# Mutations at the interface between a nanobody and a DUF2250 domain-containing protein

A surface that mixes hydrocarbon with polar groups sets a binder two tasks: covering the nonpolar side chains, and replacing the hydrogen bonds that their neighbours lose when water is displaced. The largely helical site on the DUF2250 domain-containing protein from Ignisphaera aggregans posed this problem, with leucines, isoleucines and valines lying among amides and charged groups. All structures and binding effects described here were computed, and none was measured in an experiment.

Target sequence: MSSKSKIISNVMAYVKDEELKSKLENLTPEEVKVLEYFIQNVSVGAIVAVRELKSLYRVEDPRHVIRRLIEKGLLEQGYGNYSLAKSLREALLSILLASKV

Starting nanobody (VHH, 117 residues): EVQLVESGGGLVQPGGSLRLSCVGSGRIFIFRSMGWYRQAPGQEPEFLARIPPSGRADYADSVKGRFTISRDLAKSTVYLQMDYLKPEDTAVYYCNAINILSGDEAWGQGTQVTVSS

This is the structural model for those sequences.
């Protein structure tokens, strides 16, 4: 389990790609925090994401952490924004479709 | 986790209507199952309504047809429309959120509804 994240653990149960699961299991505490942010926000403008992660979430160097998550295939860089990777977005959809409560 | 604030309570006459609001911190109600409960003095808390991420609301039999839960995801707000109010509806009303990603629960501080002449 990566860094005691209930959110990441729940999402990981719906991830089919074993290599991606391995990366999810080996995140640093800052990577966990940033990934949780994007799991819950999905797609955020780059300026806004950096500002919020730094000021509200106390992530010292958000762009460095985001770049590492992109390199791991967990985030994607778009035009002026950062987004949760496609396979993680698909896992979220599966959670939403399965939710009864 | 999320912070919830209820508003819209007050004094209303029998047969009247009231709309409660519950505003959540952040913008992510899509991953939360939102609910309303009430508690009258000396009573156990009572479930009233729940709207899960799918949007298909569920209601306690005691309020079915009189109460309507809804949400505005853009405003991070959930509502409880209460019609045909009775004195027995007098209670403190609480908003509840279950984060479906973590299982964590959050509660508001409550808003008083009093139905009296």
């Amino acid at each position: 389990m990566s860094s005691k994240s209930k959110i990441i653990s729940n999402v990981m149960a719906y991830v089919k790609d074993e290599e991606l699961k391995s990366k999810l299991e080996n995140l640093t505490p800052e990577e966990v925090k940033v990934l949780e942010y994007f799991i819950q926000n999905v797609s955020v403008g780059a300026i806004v994401a950096v500002r919020e992660l730094k000021s509200l979430y106390r992530v010292e160097d958000p762009r460095h952490v985001i770049r590492r998550l992109i390199e791991k295939g967990l985030l994607e860089q778009g035009y002026g924004n950062y987004s949760l990777a496609k396979s993680l977005r698909e896992a979220l959809l599966s959670i939403l479709l399965a939710s009864k409560v | 986790e999320v912070q919830l604030v209820e508003s819209g309570g007050g004094l209303v006459q029998p047969g009247g209507s009231l709309r409660l609001s519950c505003v959540g911190s952040g913008r992510i109600f899509i991953f939360r199952s939102m609910g309303w409960y009430r508690q009258a003095p000396g009573q156990e808390p009572e479930f009233l309504a729940r709207i899960p991420p799918s949007g298909r609301a569920d209601y306690a039999d005691s309020v079915k047809g009189r109460f309507t839960i809804s949400r505005d995801l853009a405003k991070s707000t959930v509502y409880l429309q209460m019609d045909y109010l009775k004195p027995e509806d007098t209670a403190v009303y609480y908003c509840n959120a279950i984060n479906i990603l973590s299982g964590d629960e959050a509660w508001g501080q409550g808003t008083q509804v009093t139905v009296s002449s």

Residues are numbered sequentially along each chain, without an antibody numbering scheme. Initially, the binder's CDR1 loop met target Q40, N41, L92, L96 and the C-terminal V101. CDR2 lay against target L96, S99 and V101, and CDR3 reached target K6, I7, N10, L92 and I95. Each mutant was built from and compared with the best design so far, called the template. All mutations were in the binder.

## L101D and D104T

Binder L101 contacted target I7, L92 and I95 and made a backbone hydrogen bond to target N10, while binder D104 formed a salt bridge with target K6. The mutant ranked far worse and could not be placed reliably on the target. Putting a carboxylate among aliphatic side chains and removing an ion pair were both plausible costs.

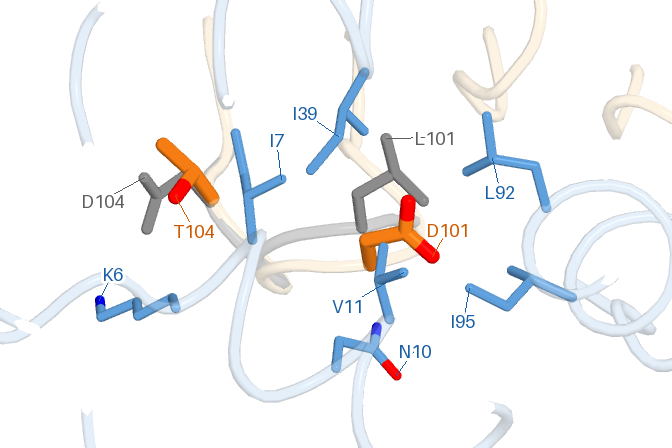
L101D and D104T overlaid on the template's pose near target K6, I7, N10, L92 and I95, with old side chains gray, new ones orange and target residues blue. Dashes in these pictures mark polar contacts in a single prediction; the description keeps to bonds found in a majority of the models.

## I28N and S33W

Binder I28 rested against target Q40 and N41, and binder S33 hydrogen-bonded to the backbone of target V101. Predicted binding was weaker with these mutations, and the binding mode was uncertain. Asparagine offered less nonpolar surface, and tryptophan may have been too large to replace serine.

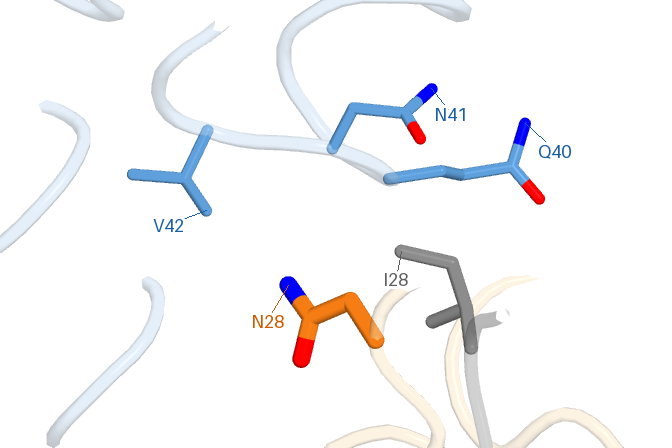
I28N beside target Q40, N41 and V42.

## F31Y and I100M

Binder F31 touched target Q40, L92 and L96, and binder I100 touched target I95. This mutant was a far poorer predicted binder, with no dependable placement. Burying a tyrosine hydroxyl near leucines could have been costly, although the more flexible methionine might also have contributed.

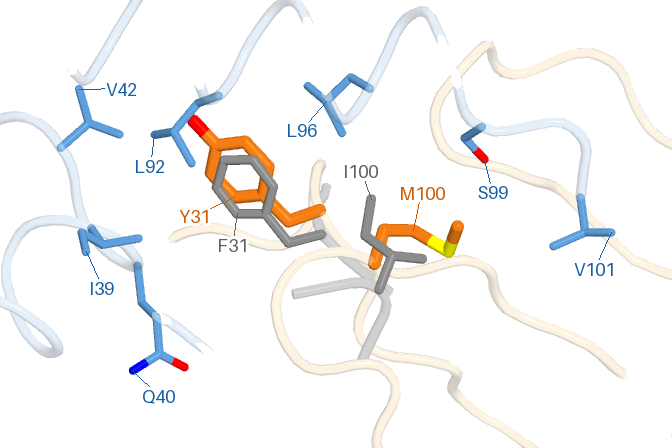
F31Y and I100M with target Q40, L92, L96 and S99.

## F31V

Valine alone replaced the binder ring that lay against target Q40, L92 and L96. The mutant ranked far better and became the template. V31 kept only the Q40 contact, but its surroundings adjusted: binder I30 gained target N41, and binder S33 and I98 settled against target V101 as binder P52 drew back from it. The smaller side chain probably allowed the loops to seat more favorably.

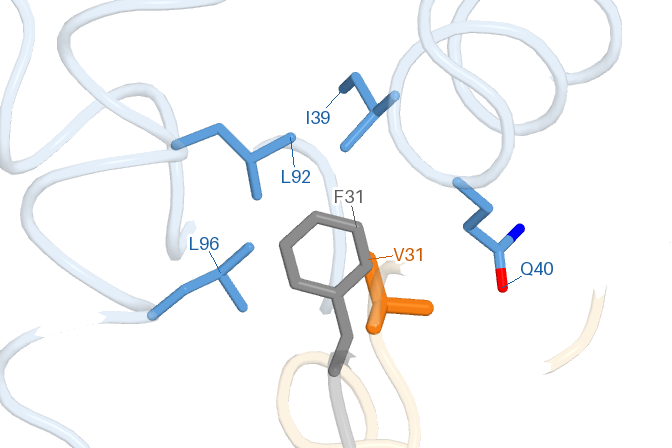
F31V with target I39, Q40, L92 and L96.

## R32G and N99D

Binder R32 only grazed target Q40, whereas binder N99 hydrogen-bonded to it. Together the mutations were predicted to be very harmful, and no reliable complex emerged. Aspartate lacks the side-chain hydrogen-bond donor of asparagine, which may have mattered at Q40, and glycine may have loosened CDR1.

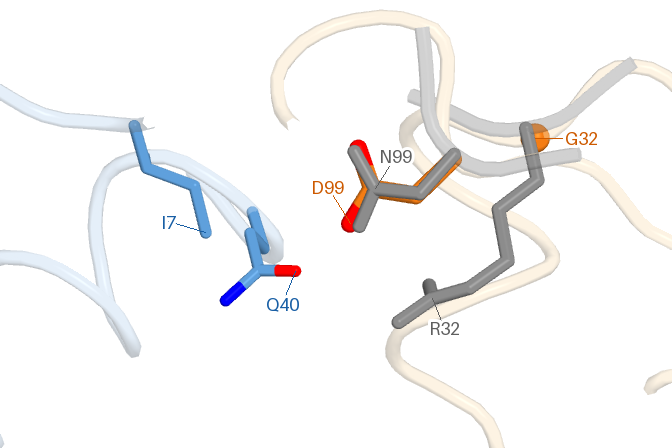
N99D and R32G overlaid on the template's pose near target I7 and Q40.

## I98V and N99G

Binder I98 lay against target V101, and binder N99 supplied its hydrogen bond to target Q40. Shortening both was predicted to diminish binding greatly. The mutant's placement was unresolved, but a shorter nonpolar reach, a missing amide or a more mobile CDR3 could each have been responsible.

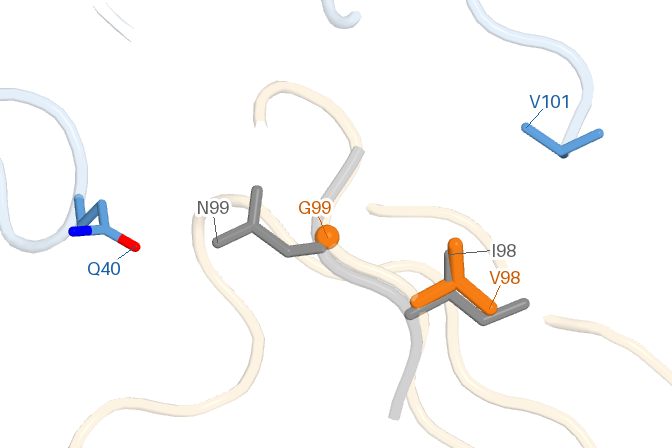
I98V and N99G with target Q40 and V101.

## I100K and S102Y

In the template, binder I100 contacted target S99 and binder S102 contacted target I7. The mutant ranked far worse and gave no trustworthy geometry. Lysine may have brought charge too near the aliphatic part of the site, or tyrosine may have lacked room beside I7.

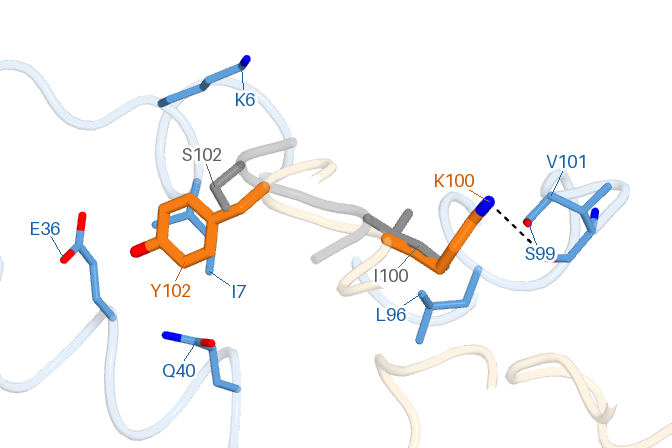
S102Y and I100K near target K6, I7, L96 and S99.

## I30V and D58R

Binder I30 touched target N41 and V42, while binder D58 had no consistent partner. The mutant was a better predicted binder, and both mutations were carried forward. V30 lay against target Q40, and R58 brushed target K100 and V101. Exchanging an acid for a base might have suited the target's C-terminal carboxylate, but the contact was marginal and neither mutation was tested alone.

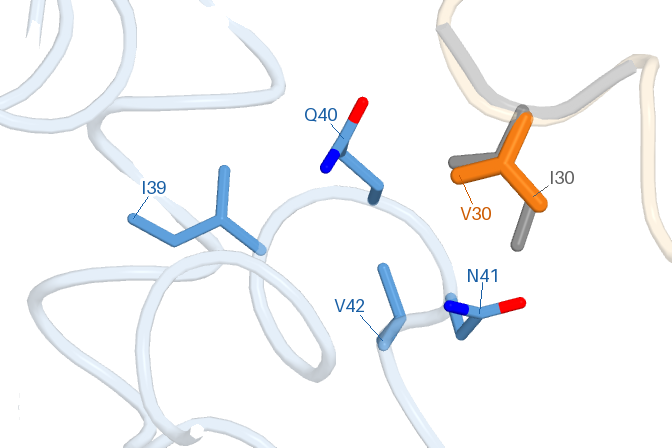
I30V beside target I39, Q40, N41 and V42.

## S33H and R58Y

Binder S33 sat against target V101 and hydrogen-bonded to its backbone, while binder R58 lightly touched target K100 and V101. Predicted binding became much weaker. H33 still contacted V101 but lacked the hydrogen bond, and Y58 had no stable contact. Binder P53 also lost target L96, although binder R32 gained a hydrogen bond to target Q40. As with S33W, the result suggested that position 33 suited a small polar residue, though losing the arginine may also have counted.

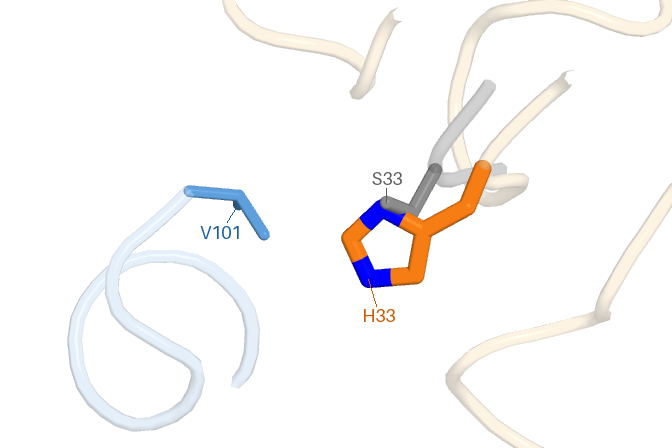
S33H beside target V101.

## V30I and V31I

Binder V30 and V31, both touching target Q40, were each enlarged by one carbon. The mutant ranked worse. I30 contacted target N41 and V42, I31 contacted target Q40 and L92, and binder S102 lost target I7. Extra bulk in CDR1 may have shifted the fit at the expense of CDR3.

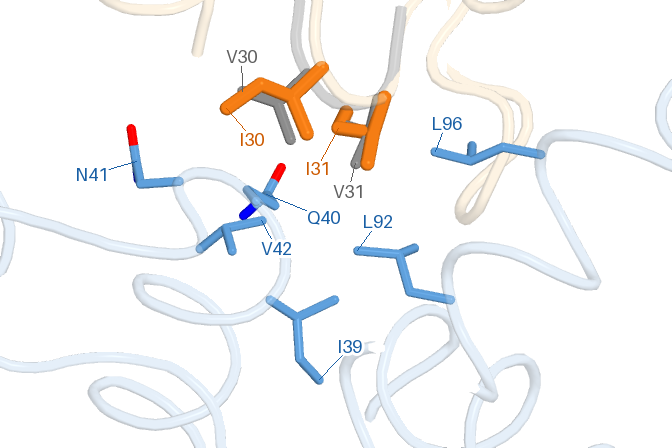
V30I and V31I with target Q40, N41, V42 and L92.

## P52L and I100Y

Binder P52 scarcely reached target V101, and binder I100 lay against target L96 and S99. The result was a much poorer predicted binder. Both L52 and Y100 contacted target V101, while binder S33 no longer nestled against it. The larger side chains may have crowded the target's terminus while giving up the contact between position 100 and L96.

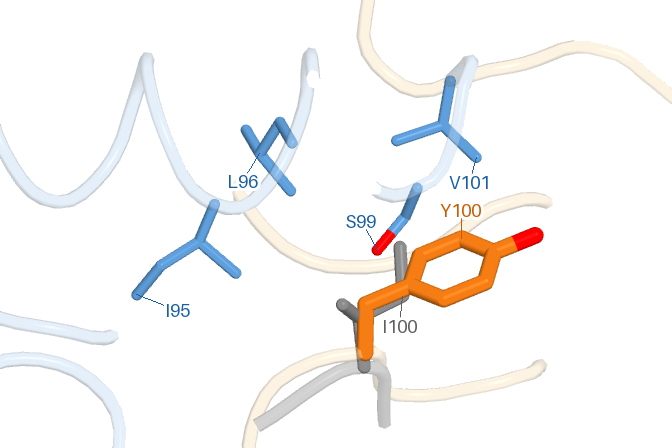
I100Y with target I95, L96, S99 and V101.

## F29V and P53L

Binder F29 made no persistent target contact, and binder P53 rested on target L96. The pair was predicted to diminish binding sharply. V29 stayed off the interface, L53 retained L96, and binder S102 gained target K6. However, binder R27 lost its hydrogen bond to target N41 and its contact with target V44, and binder I100 lost target S99. These indirect changes suggested that F29, P53 or both helped to shape the loops.

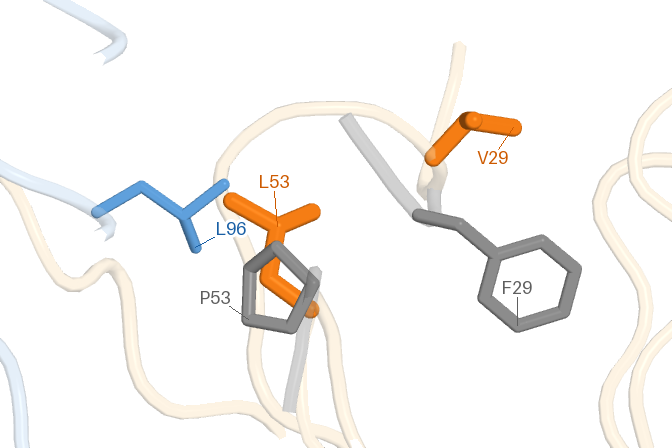
P53L and F29V with target L96.

## I100L and L101T

Binder I100 touched target L96 and S99. Binder L101 contacted target I7, L92 and I95, with a backbone hydrogen bond to target N10. The mutations were predicted to boost binding, and this mutant became the template.

L100 kept the partners of isoleucine. T101 gave up L92 and I95 but retained I7 and the N10 bond, and added a hydrogen bond to target Q40. Elsewhere, binder R50 reached target V101 and binder D104 regained its salt bridge with target K6, while binder S33 and S102 lost close packing with target V101 and I7, respectively. The added polar pairing may have outweighed the lost hydrophobic contact, though the two mutations' contributions were not separated.

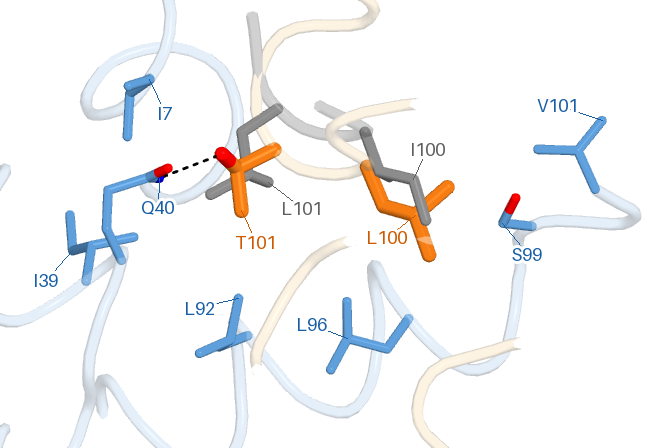
L101T and I100L with target I7, Q40, L92, L96 and S99.

## V31L

Binder V31 now contacted target Q40 and L92. With leucine as the only change, the mutant ranked far worse. L31 touched target L92 and L96, while binder L100 lost target L96 and S99. A hydrogen bond from binder R32 to target Q40 and renewed packing of binder S33 against target V101 did not compensate. Leucine probably competed with CDR3 for space, consistent with valine's earlier advantage over phenylalanine.

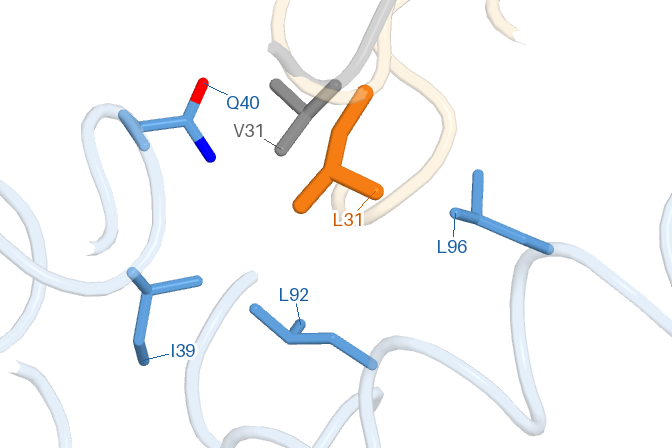
V31L with target I39, Q40, L92 and L96.

## I98E

Binder I98 provided a nonpolar contact with target V101. Glutamate there was predicted to be harmful. E98 found no lasting partner, and binder S33 lost its hydrogen bond to the V101 backbone, although binder S102 regained target I7. The acid was probably a poor neighbour for both the valine side chain and the terminal carboxylate.

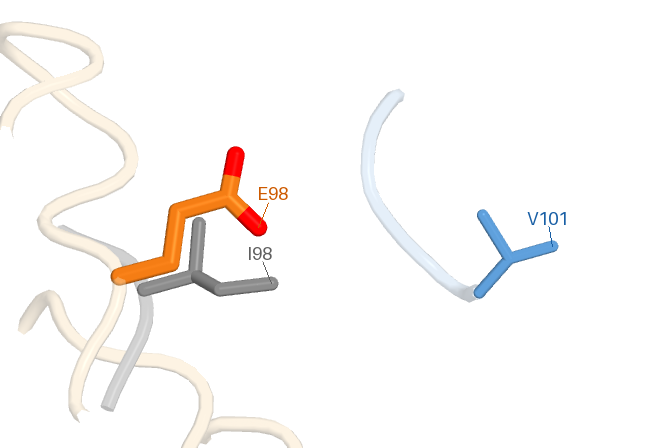
I98E beside target V101.

## P53V and L100I

Binder P53 and L100 both contacted target L96, and L100 also met target S99. Predicted binding was far weaker for this mutant. V53 kept L96, and I100 touched target I95 and L96. Binder S33 lay against target V101 but lost its hydrogen bond, and binder T101 lost its bond to target Q40. Removing the proline ring or changing side-chain branching may have misaligned these polar groups.

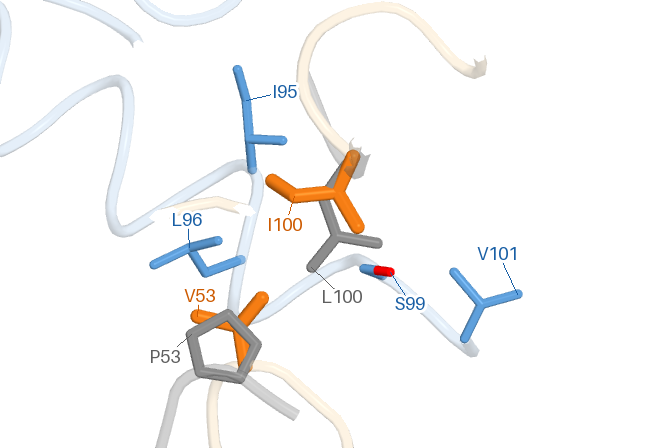
L100I and P53V with target I95, L96, S99 and V101.

## R58F and L100F

Phenylalanines replaced binder R58, at the fringe of target K100 and V101, and binder L100, which contacted target L96 and S99. The mutant ranked far worse, and its position on the target was uncertain. An aromatic ring may have been too bulky at position 100, and loss of the positive charge at 58 could have added to the cost.

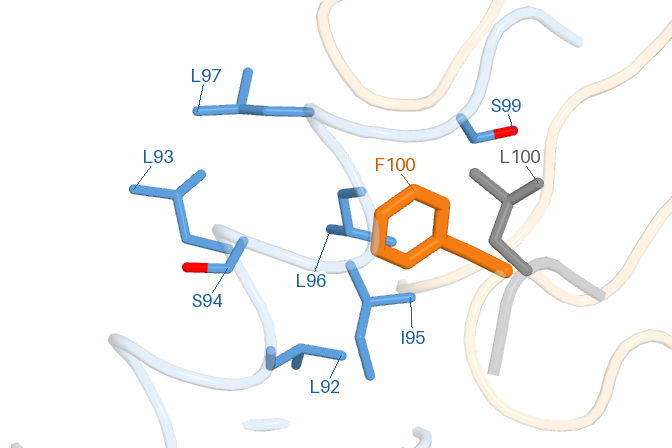
L100F overlaid on the template's pose near target L92, I95, L96 and S99.

## The resulting design

The best design carried I30V, F31V, D58R, I100L and L101T. It ranked far better than the starting nanobody, and its interface was predicted with confidence.

Final sequence: EVQLVESGGGLVQPGGSLRLSCVGSGRIFVVRSMGWYRQAPGQEPEFLARIPPSGRARYADSVKGRFTISRDLAKSTVYLQMDYLKPEDTAVYYCNAINLTSGDEAWGQGTQVTVSS

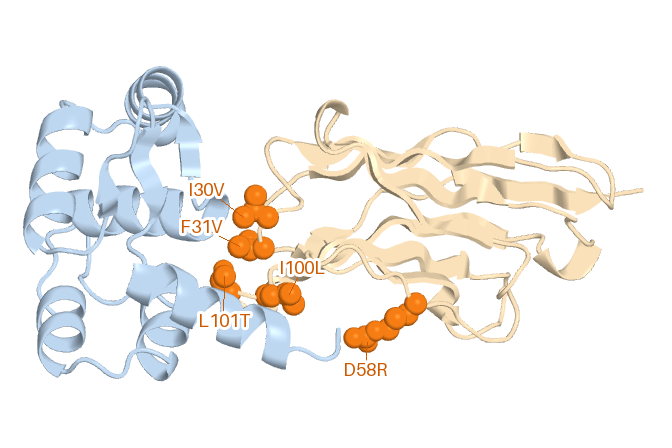
The whole final complex, with the target pale blue, the binder pale orange and side chains that differ from the start shown as orange spheres.

## What the predictions favored

The predictions favored compact side chains around target Q40. Valine at binder position 31 had the clearest support, outranking both phenylalanine and leucine in single mutations. Binder N99 and T101 offered Q40 hydrogen-bonding partners, and T101 also held target I7 and N10. Nearby, binder V30 covered target N41 and V42.

At the target's C-terminal end, the preferred arrangement placed binder P53 and L100 against target L96, with L100 also reaching target S99. Target V101 was met by nonpolar binder I98, by binder R50, and by the small binder S33, which hydrogen-bonded to its backbone. Charged residues completed the modelled interface: binder D104 paired with target K6, and binder R27, which was never mutated, paired with target E52, hydrogen-bonded to target Y37 and N41, and contacted target V44.

The predictions most directly disfavored larger side chains at binder position 31 and an acid at 98. Paired mutations gave less specific grounds for avoiding rings at 33, aromatic or charged residues at 100, an acid at 101, and replacement of P53 or N99. Overall, they favored moderate aliphatic packing that left the surrounding hydrogen bonds intact.